The starting design is a minibinder of 89 residues that finds no convincing position on its target, the GIY-YIG domain of UvrABC system protein C from Coxiella burnetii. All structures and changes in binding described here are computed predictions, with nothing measured in the lab.

Target sequence: TGSGVYQMQDAQGKVIYVGKARNLQKRVSSYFRRQLDSKTQAMMAQVQSIQTTITRNENEALLLEASFIKQFRPRYNV

Starting design: GSNDANHLRIDLSGALIVPVLWYEIFRRIRRSGLSRRKKRALLRLSDREFGPFFAQIYRAVLKGESPRADEAAVRAAGERVLAALAAAQ

Predicted complex (target, then binder):
């Protein structure tokens, strides 16, 4: 299955959240369930697009996620 | 960005009205002065009205496709929930 990193972008193209997953499609689709906490619901109201990047393994995904968080400083990452 | 074997972009612009309108109505219900029981009833109504639209988005995203929504149908669903909210106040 496809492990990797996803980037959520707002209407201005700004990256507002970065995450990683062992199964990208399953993780990204889960954000379209209505039973999300209020912060996640607020974030999803701002998201216009999601870009995924498949990595070779989970370690590569972890490193890429960390790199994107440092680069973009996304609003919704703690 | 291109859609190549290692990169996929899912564009939500064709369905953005669904989560945006749902969240706006959610906020109005939460911030109303209504009892907890009335708020729960309105949230259940909102879930029933918007559920099919979220299911369509979920299925499209699961396949790696960019979702599209019938904007008129979504707005009509939202108006039904807002009318119920107004009637309860």
């Amino acid at each position: 299955t496809g492990s990797g990193v996803y980037q959520m972008q707002d209407a201005q193209g700004k990256v507002i959240y970065v995450g990683k997953a062992r199964n990208l499609q399953k993780r990204v689709s889960s954000y379209f369930r209505r039973q999300l906490d209020s912060k996640t619901q607020a974030m999803m109201a701002q998201v216009q697009s999601i870009q995924t990047t498949i990595t070779r393994n989970e370690n590569e995904a972890l490193l890429l996620e960390a790199s994107f968080i440092k680069q973009f400083r996304p609003r919704y990452n703690v | 960005g291109s859609n190549d074997a290692n990169h996929l972009r899912i564009d939500l612009s064709g369905a953005l009205i669904v989560p945006v309108l749902w969240y706006e109505i959610f906020r109005r219900i939460r911030r109303s002065g209504l009892s907890r029981r009335k708020k729960r009833a309105l949230l259940r109504l909102s879930d029933r009205e918007f559920g099919p639209f979220f299911a369509q988005i979920y299925r499209a995203v699961l396949k790696g496709e960019s979702p599209r929504a019938d904007e008129a149908a979504v707005r009509a669903a939202g108006e039904r929930v807002l009318a119920a909210l107004a009637a309860a106040q």

Each trial mutates the current lead, meaning the best design so far, and is judged against it. Mutations always refer to the binder.

## Trial 1: D11Y

What does D11Y do in the binder's first strand? The variant ranks lower and is dropped. An aromatic ring replaces a negative charge, but neither version docks reliably, so contacts cannot explain the result.

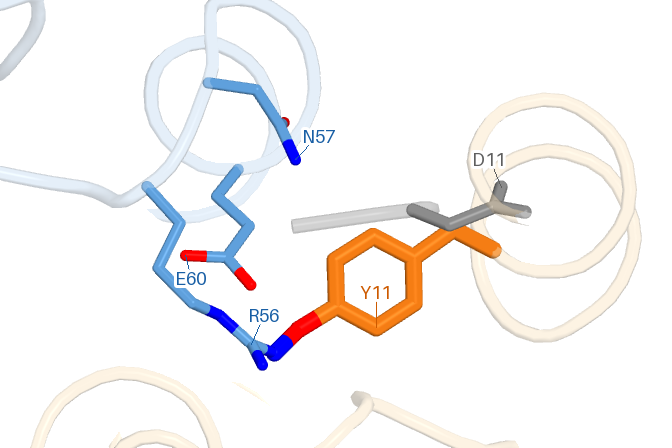
D11Y, with the old binder laid onto the new pose, showing the old side chain in gray, the new in orange and target R56, N57 and E60 in blue. Each close-up shows one of several predicted models, with close polar atoms joined by dashes; the text goes by what most predictions agree on, which may be fewer bonds.

## Trial 2: N6L

How does the loop mutation N6L fare? Its predicted effect is negative, and the starting design remains the current lead. Placement is uncertain with either polar asparagine or nonpolar leucine, leaving no contacts to interpret.

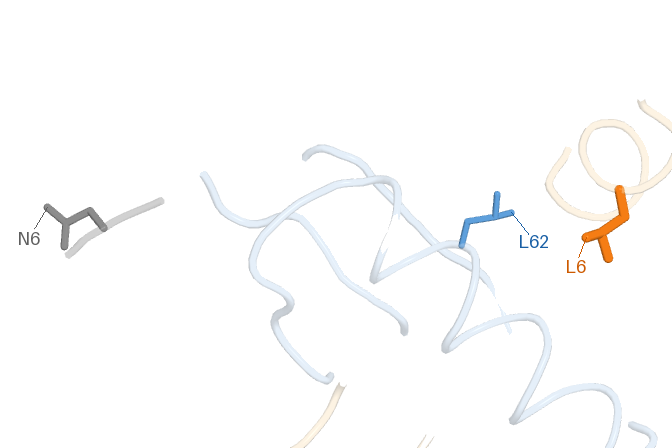
N6L and target L62, with the old binder laid onto the new pose.

## Trial 3: L16R

What happens with L16R in the first helix? Predicted affinity rises sharply, and the mutation is kept. The previously unsettled binder now takes a defined position, with R16 hydrogen-bonding to the backbone of target A45. Arginine's side chain can donate a bond to a carbonyl oxygen, which leucine's cannot, and this may anchor the helix.

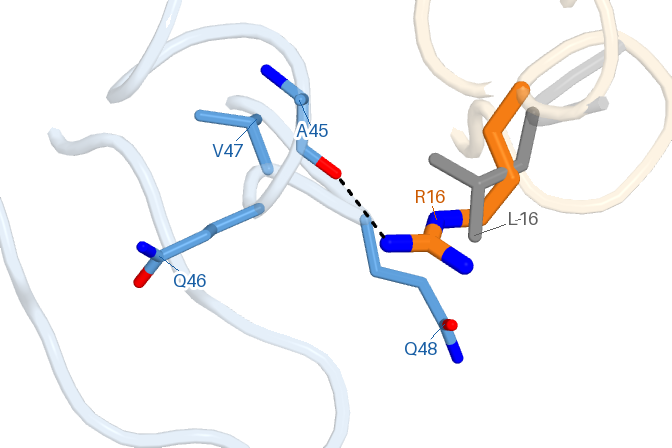
L16R beside target A45, Q46, V47 and Q48.

## Trial 4: N6L

How does N6L behave with R16 present? The ranking is about the same, so asparagine stays. N6 makes a backbone hydrogen bond with target I54, whereas leucine only grazes target T52 and T53. A new hydrogen bond from binder R9 to target Q51 may offset the loss.

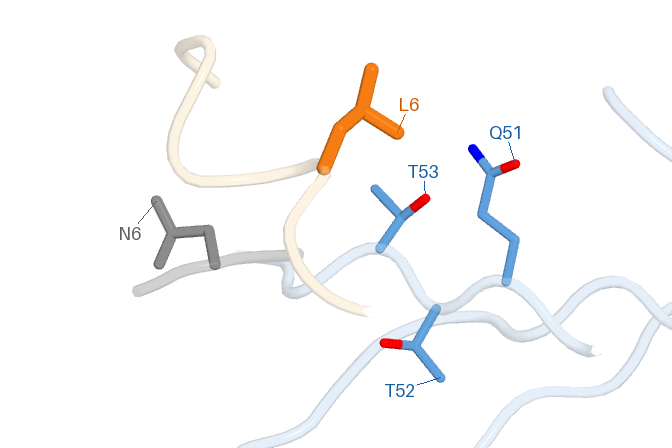
N6L near target Q51, T52 and T53, with the old binder overlaid on the new pose.

## Trial 5: I57R

What follows from I57R in the second helix? The modelled interface deteriorates, and isoleucine is retained. Both side chains rest against target F32, but binder V61 loses its contact with target V28. A long, charged residue probably fits this nonpolar patch less well.

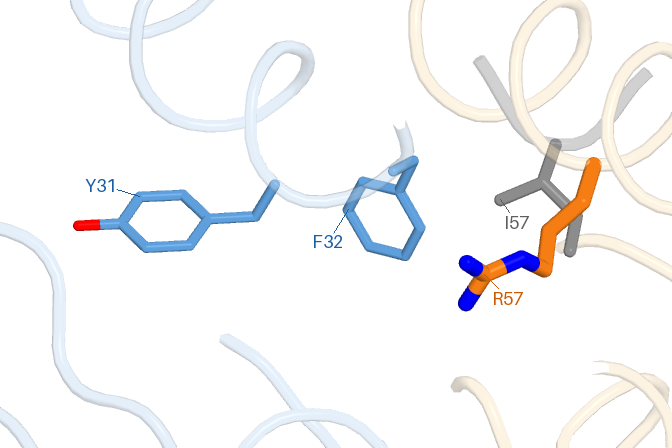
I57R beside target Y31 and F32.

## Trial 6: F54D

How does F54D, in the same helix, compare? This variant is expected to be a weaker binder and is set aside. Phenylalanine lies against target R34, and aspartate keeps that contact while adding a salt bridge. The charge pair apparently fails to repay the loss of nonpolar surface.

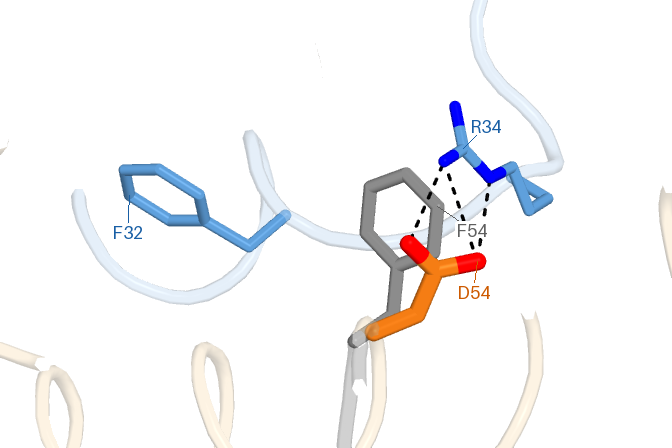
F54D with target F32 and R34.

## Trial 7: G64E

What does G64E do in a binder loop? Predicted affinity falls steeply, so glycine stays. G64 only brushes target Q25, yet with glutamate the binder no longer docks reliably. The loop may need glycine's small size or backbone freedom, though the contacts cannot settle this.

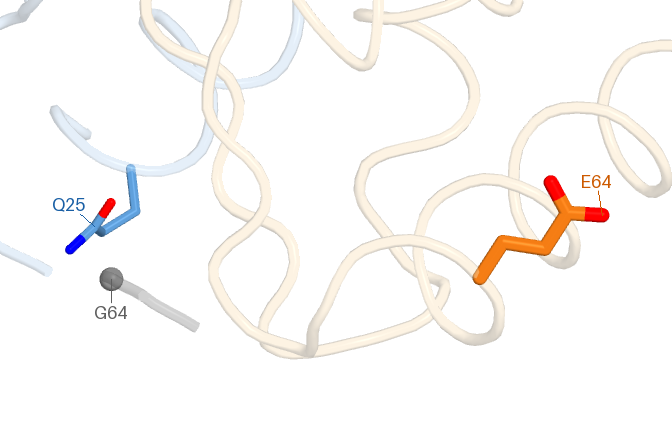
G64E near target Q25, with the variant laid onto the earlier design's pose.

## Trial 8: I10M

Where does the strand mutation I10M rank? Far lower, and it is discarded. Both residues form a backbone hydrogen bond with target I50, so the contacts leave the drop unexplained. One possibility is that isoleucine, which branches close to the backbone, supports the strand better than flexible methionine.

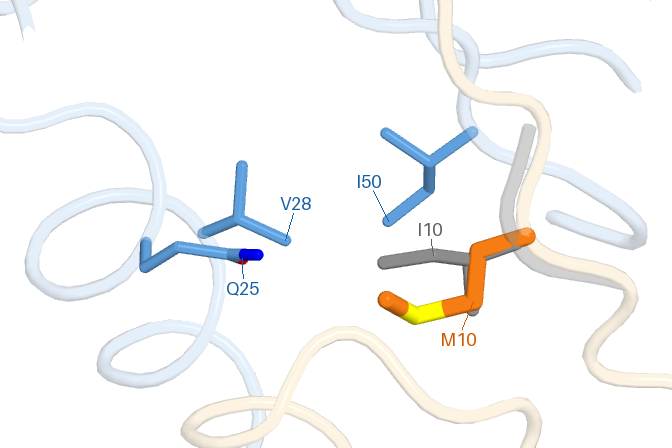
I10M among target Q25, V28 and I50.

## Trial 9: N6D

What comes of putting a charge in the loop with N6D? Predicted affinity holds about steady, and the current lead stands. Aspartate preserves the backbone bond with target I54, which requires no particular side chain. Binder V61 gains a hydrogen bond from its backbone to target Q25, without evident benefit.

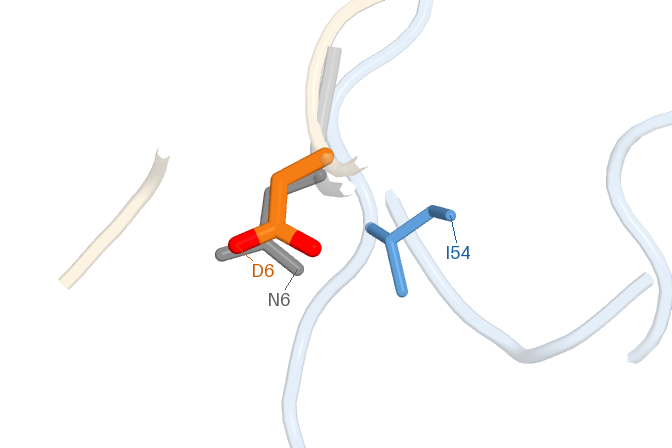
N6D next to target I54.

## Trial 10: F54L

How does the second helix respond to F54L? The modelled interface improves, making this the current lead. Leucine keeps phenylalanine's contact with target R34 and also meets target F32. Elsewhere, binder W22 settles against target R34, and binder F26 against target S38 and Q41. Unlike aspartate, leucine reduces bulk while staying nonpolar, which may let both helices seat better.

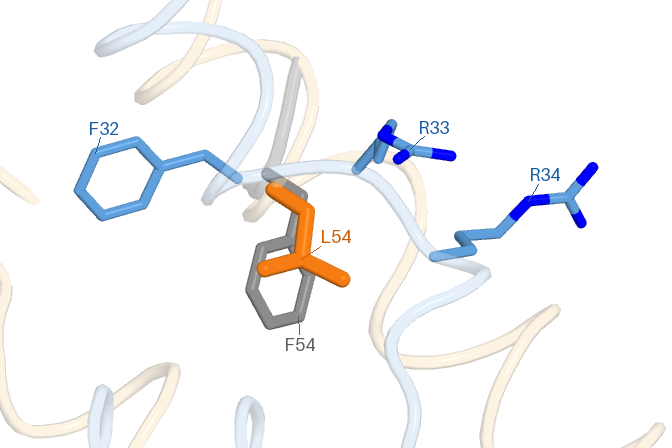
F54L beside target F32, R33 and R34.

## Trial 11: I57T

What about I57T, a helical turn away? Predicted affinity falls, and I57 remains. Threonine still touches target F32, and binder R9 gains a hydrogen bond to target Q51. Taken with the arginine result, this suggests that touching the ring is not enough and that a fully nonpolar partner suits it better.

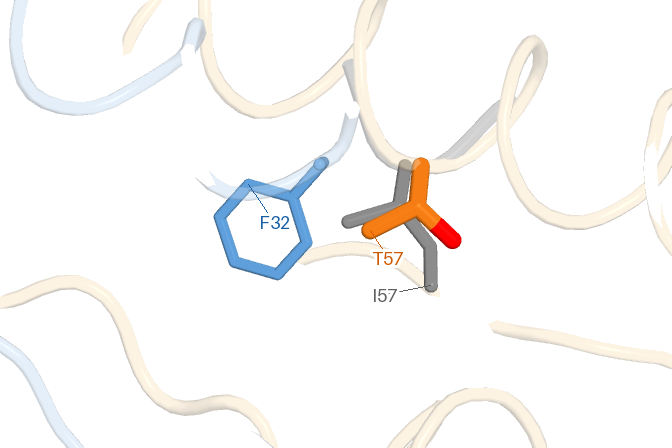
I57T against target F32.

## Trial 12: H7G/Y58R

What does H7G/Y58R do by changing the strand and second helix together? The predicted effect is positive, and both mutations are carried forward. H7 leans on target T53, while glycine only skims target Q51, T52 and I54. The backbone of neighboring binder L8 gains hydrogen bonds to target Q51 and T52.

R58 retains tyrosine's contact with target S29, adds one with target F32 and hydrogen-bonds to that residue's backbone. Closer strand pairing or arginine's reach could explain the gain, but neither mutation is tested alone.

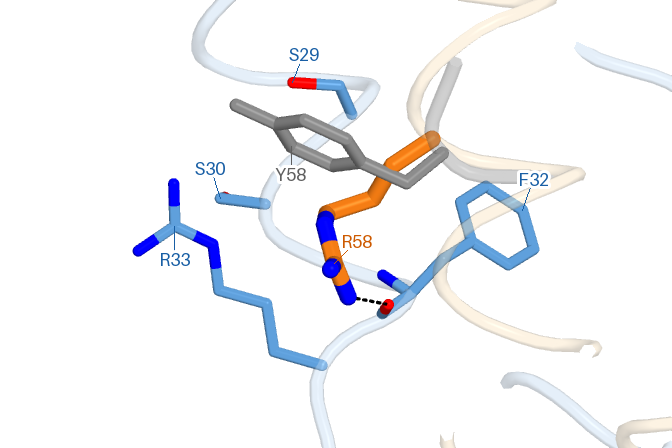
Y58R with target S29, S30, F32 and R33.

## Trial 13: L54Y/I57L

How does L54Y/I57L affect the second helix? The pair ranks about level and is not adopted. Tyrosine adds target R33 to leucine's contacts with F32 and R34, while binder position 57 still meets target F32. Binder D47 gains a salt bridge with target R34, but binder L12 loses target I50, and binder F26 loses target S38 and Q41. These changes may cancel, and each mutation's own effect is unknown.

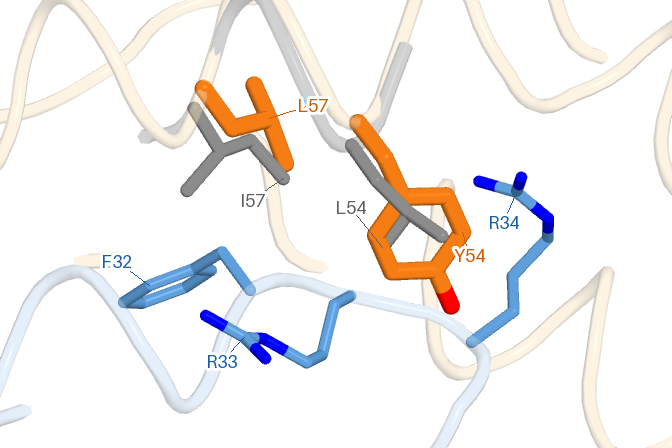
L54Y/I57L near target F32, R33 and R34.

## Trial 14: R9V

What does R9V change in the strand? There is little predicted effect, so arginine stays. Its hydrogen bonds to target Q9, S49 and Q51 give way to valine's simple contact with Q51, and binder L8 loses its bond to that residue. Valine's preference for strands may compensate, or these bonds may contribute little.

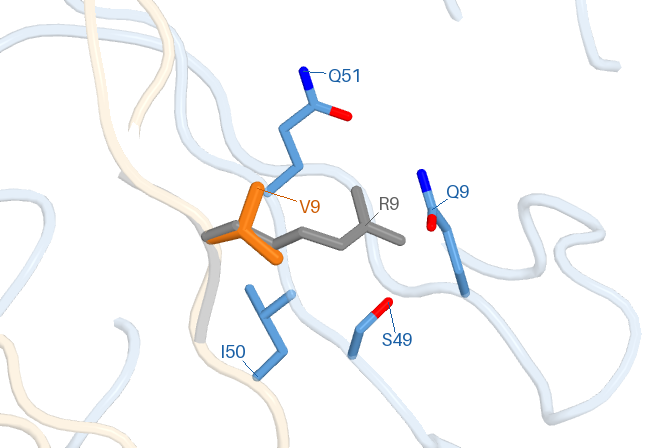
R9V with target Q9, S49, I50 and Q51.

## Trial 15: L54Q

How does L54Q fare in the second helix? The modelled interface deteriorates, and leucine is kept. Glutamine still touches target F32 but lets go of R34. Binder D47 also loses target R34, and binder R58 loses its bond to the target F32 backbone. As with aspartate, a polar side chain seems poorly suited here.

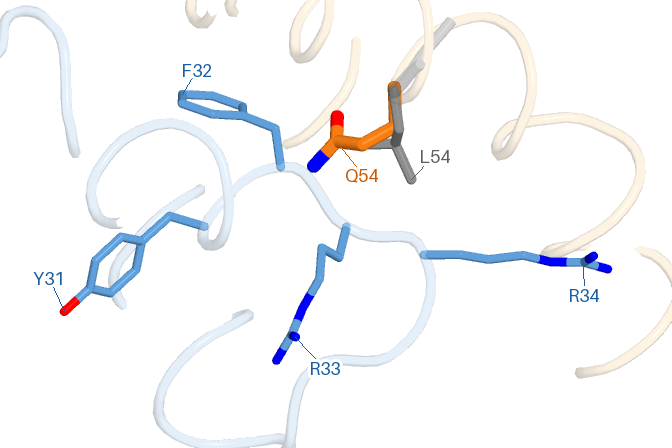
L54Q beside target Y31, F32, R33 and R34.

## Trial 16: N6Y

What happens when N6Y brings a ring into the loop? Predicted affinity hardly moves, and the current lead is unchanged. The backbone bond with target I54 gives way to glancing contacts with target T52, T53 and I54. Once the binder is docked, this position appears tolerant of varied chemistry.

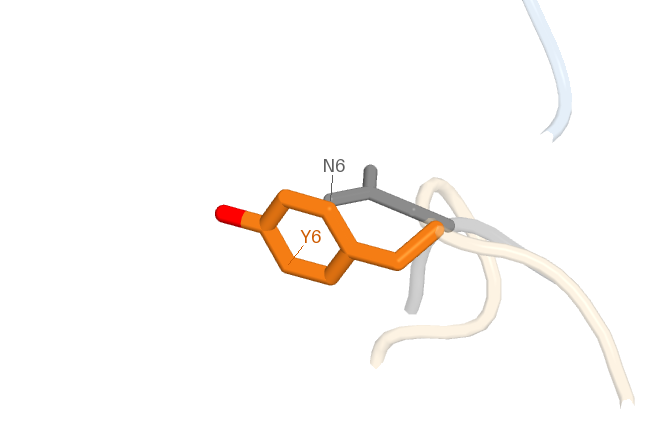
N6Y, with no target residue close enough to be drawn.

## Trial 17: W22K

What is the effect of W22K in the first helix? The variant is expected to be a stronger binder and becomes the current lead. Tryptophan lies against target R34, L36 and Q41, whereas lysine hydrogen-bonds to the R34 backbone. Binder R16 gains a bond to the target V47 backbone, binder P19 meets target M44, and binder R30 bonds to target S38. The slimmer, flexible side chain may let the whole helix fit more closely.

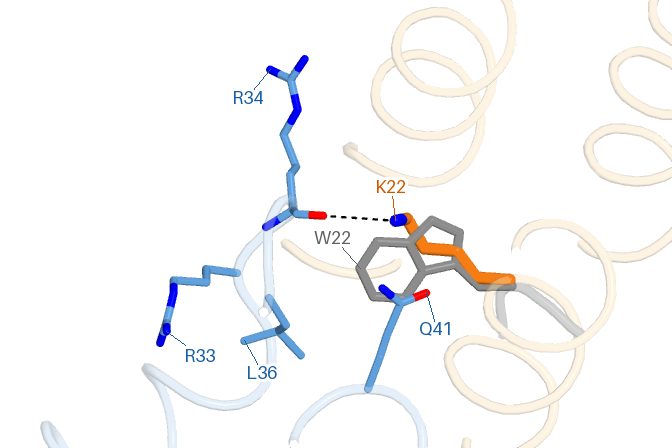
W22K among target R33, R34, L36 and Q41.

## What this target wants

The best design overall carries H7G/L16R/W22K/F54L/Y58R. It ranks far higher than the start, and its interface is confidently predicted.

Final design: GSNDANGLRIDLSGARIVPVLKYEIFRRIRRSGLSRRKKRALLRLSDREFGPFLAQIRRAVLKGESPRADEAAVRAAGERVLAALAAAQ

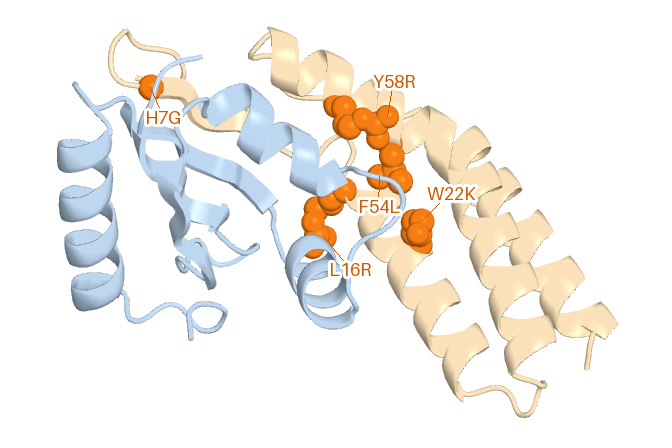
The final complex, with the target in pale blue, the binder in pale orange and side chains that differ from the start as orange spheres.

The predictions favor a binder that pairs backbone to backbone with the target's strand, joining binder N6, L8, I10 and L12 to target I54, T52, I50 and Q48 respectively. Binder positions 6 and 9 tolerate the substitutions tried in the docked design, while position 10 strongly prefers isoleucine to methionine.

Around target F32, they favor nonpolar side chains, supplied by binder L12, L54, I57 and V61. Binder P19, V20, Y23 and F26 cover the target helix from S38 to A45. Long hydrogen-bond donors appear to suit places where the target's backbone is within reach: binder R16 at target A45 and V47, binder K22 at target R34, and binder R58, tested only alongside G7, at target F32.

The predictions argue against polar or charged residues at binder positions 54 and 57, even where a salt bridge forms, and against glutamate in place of binder G64.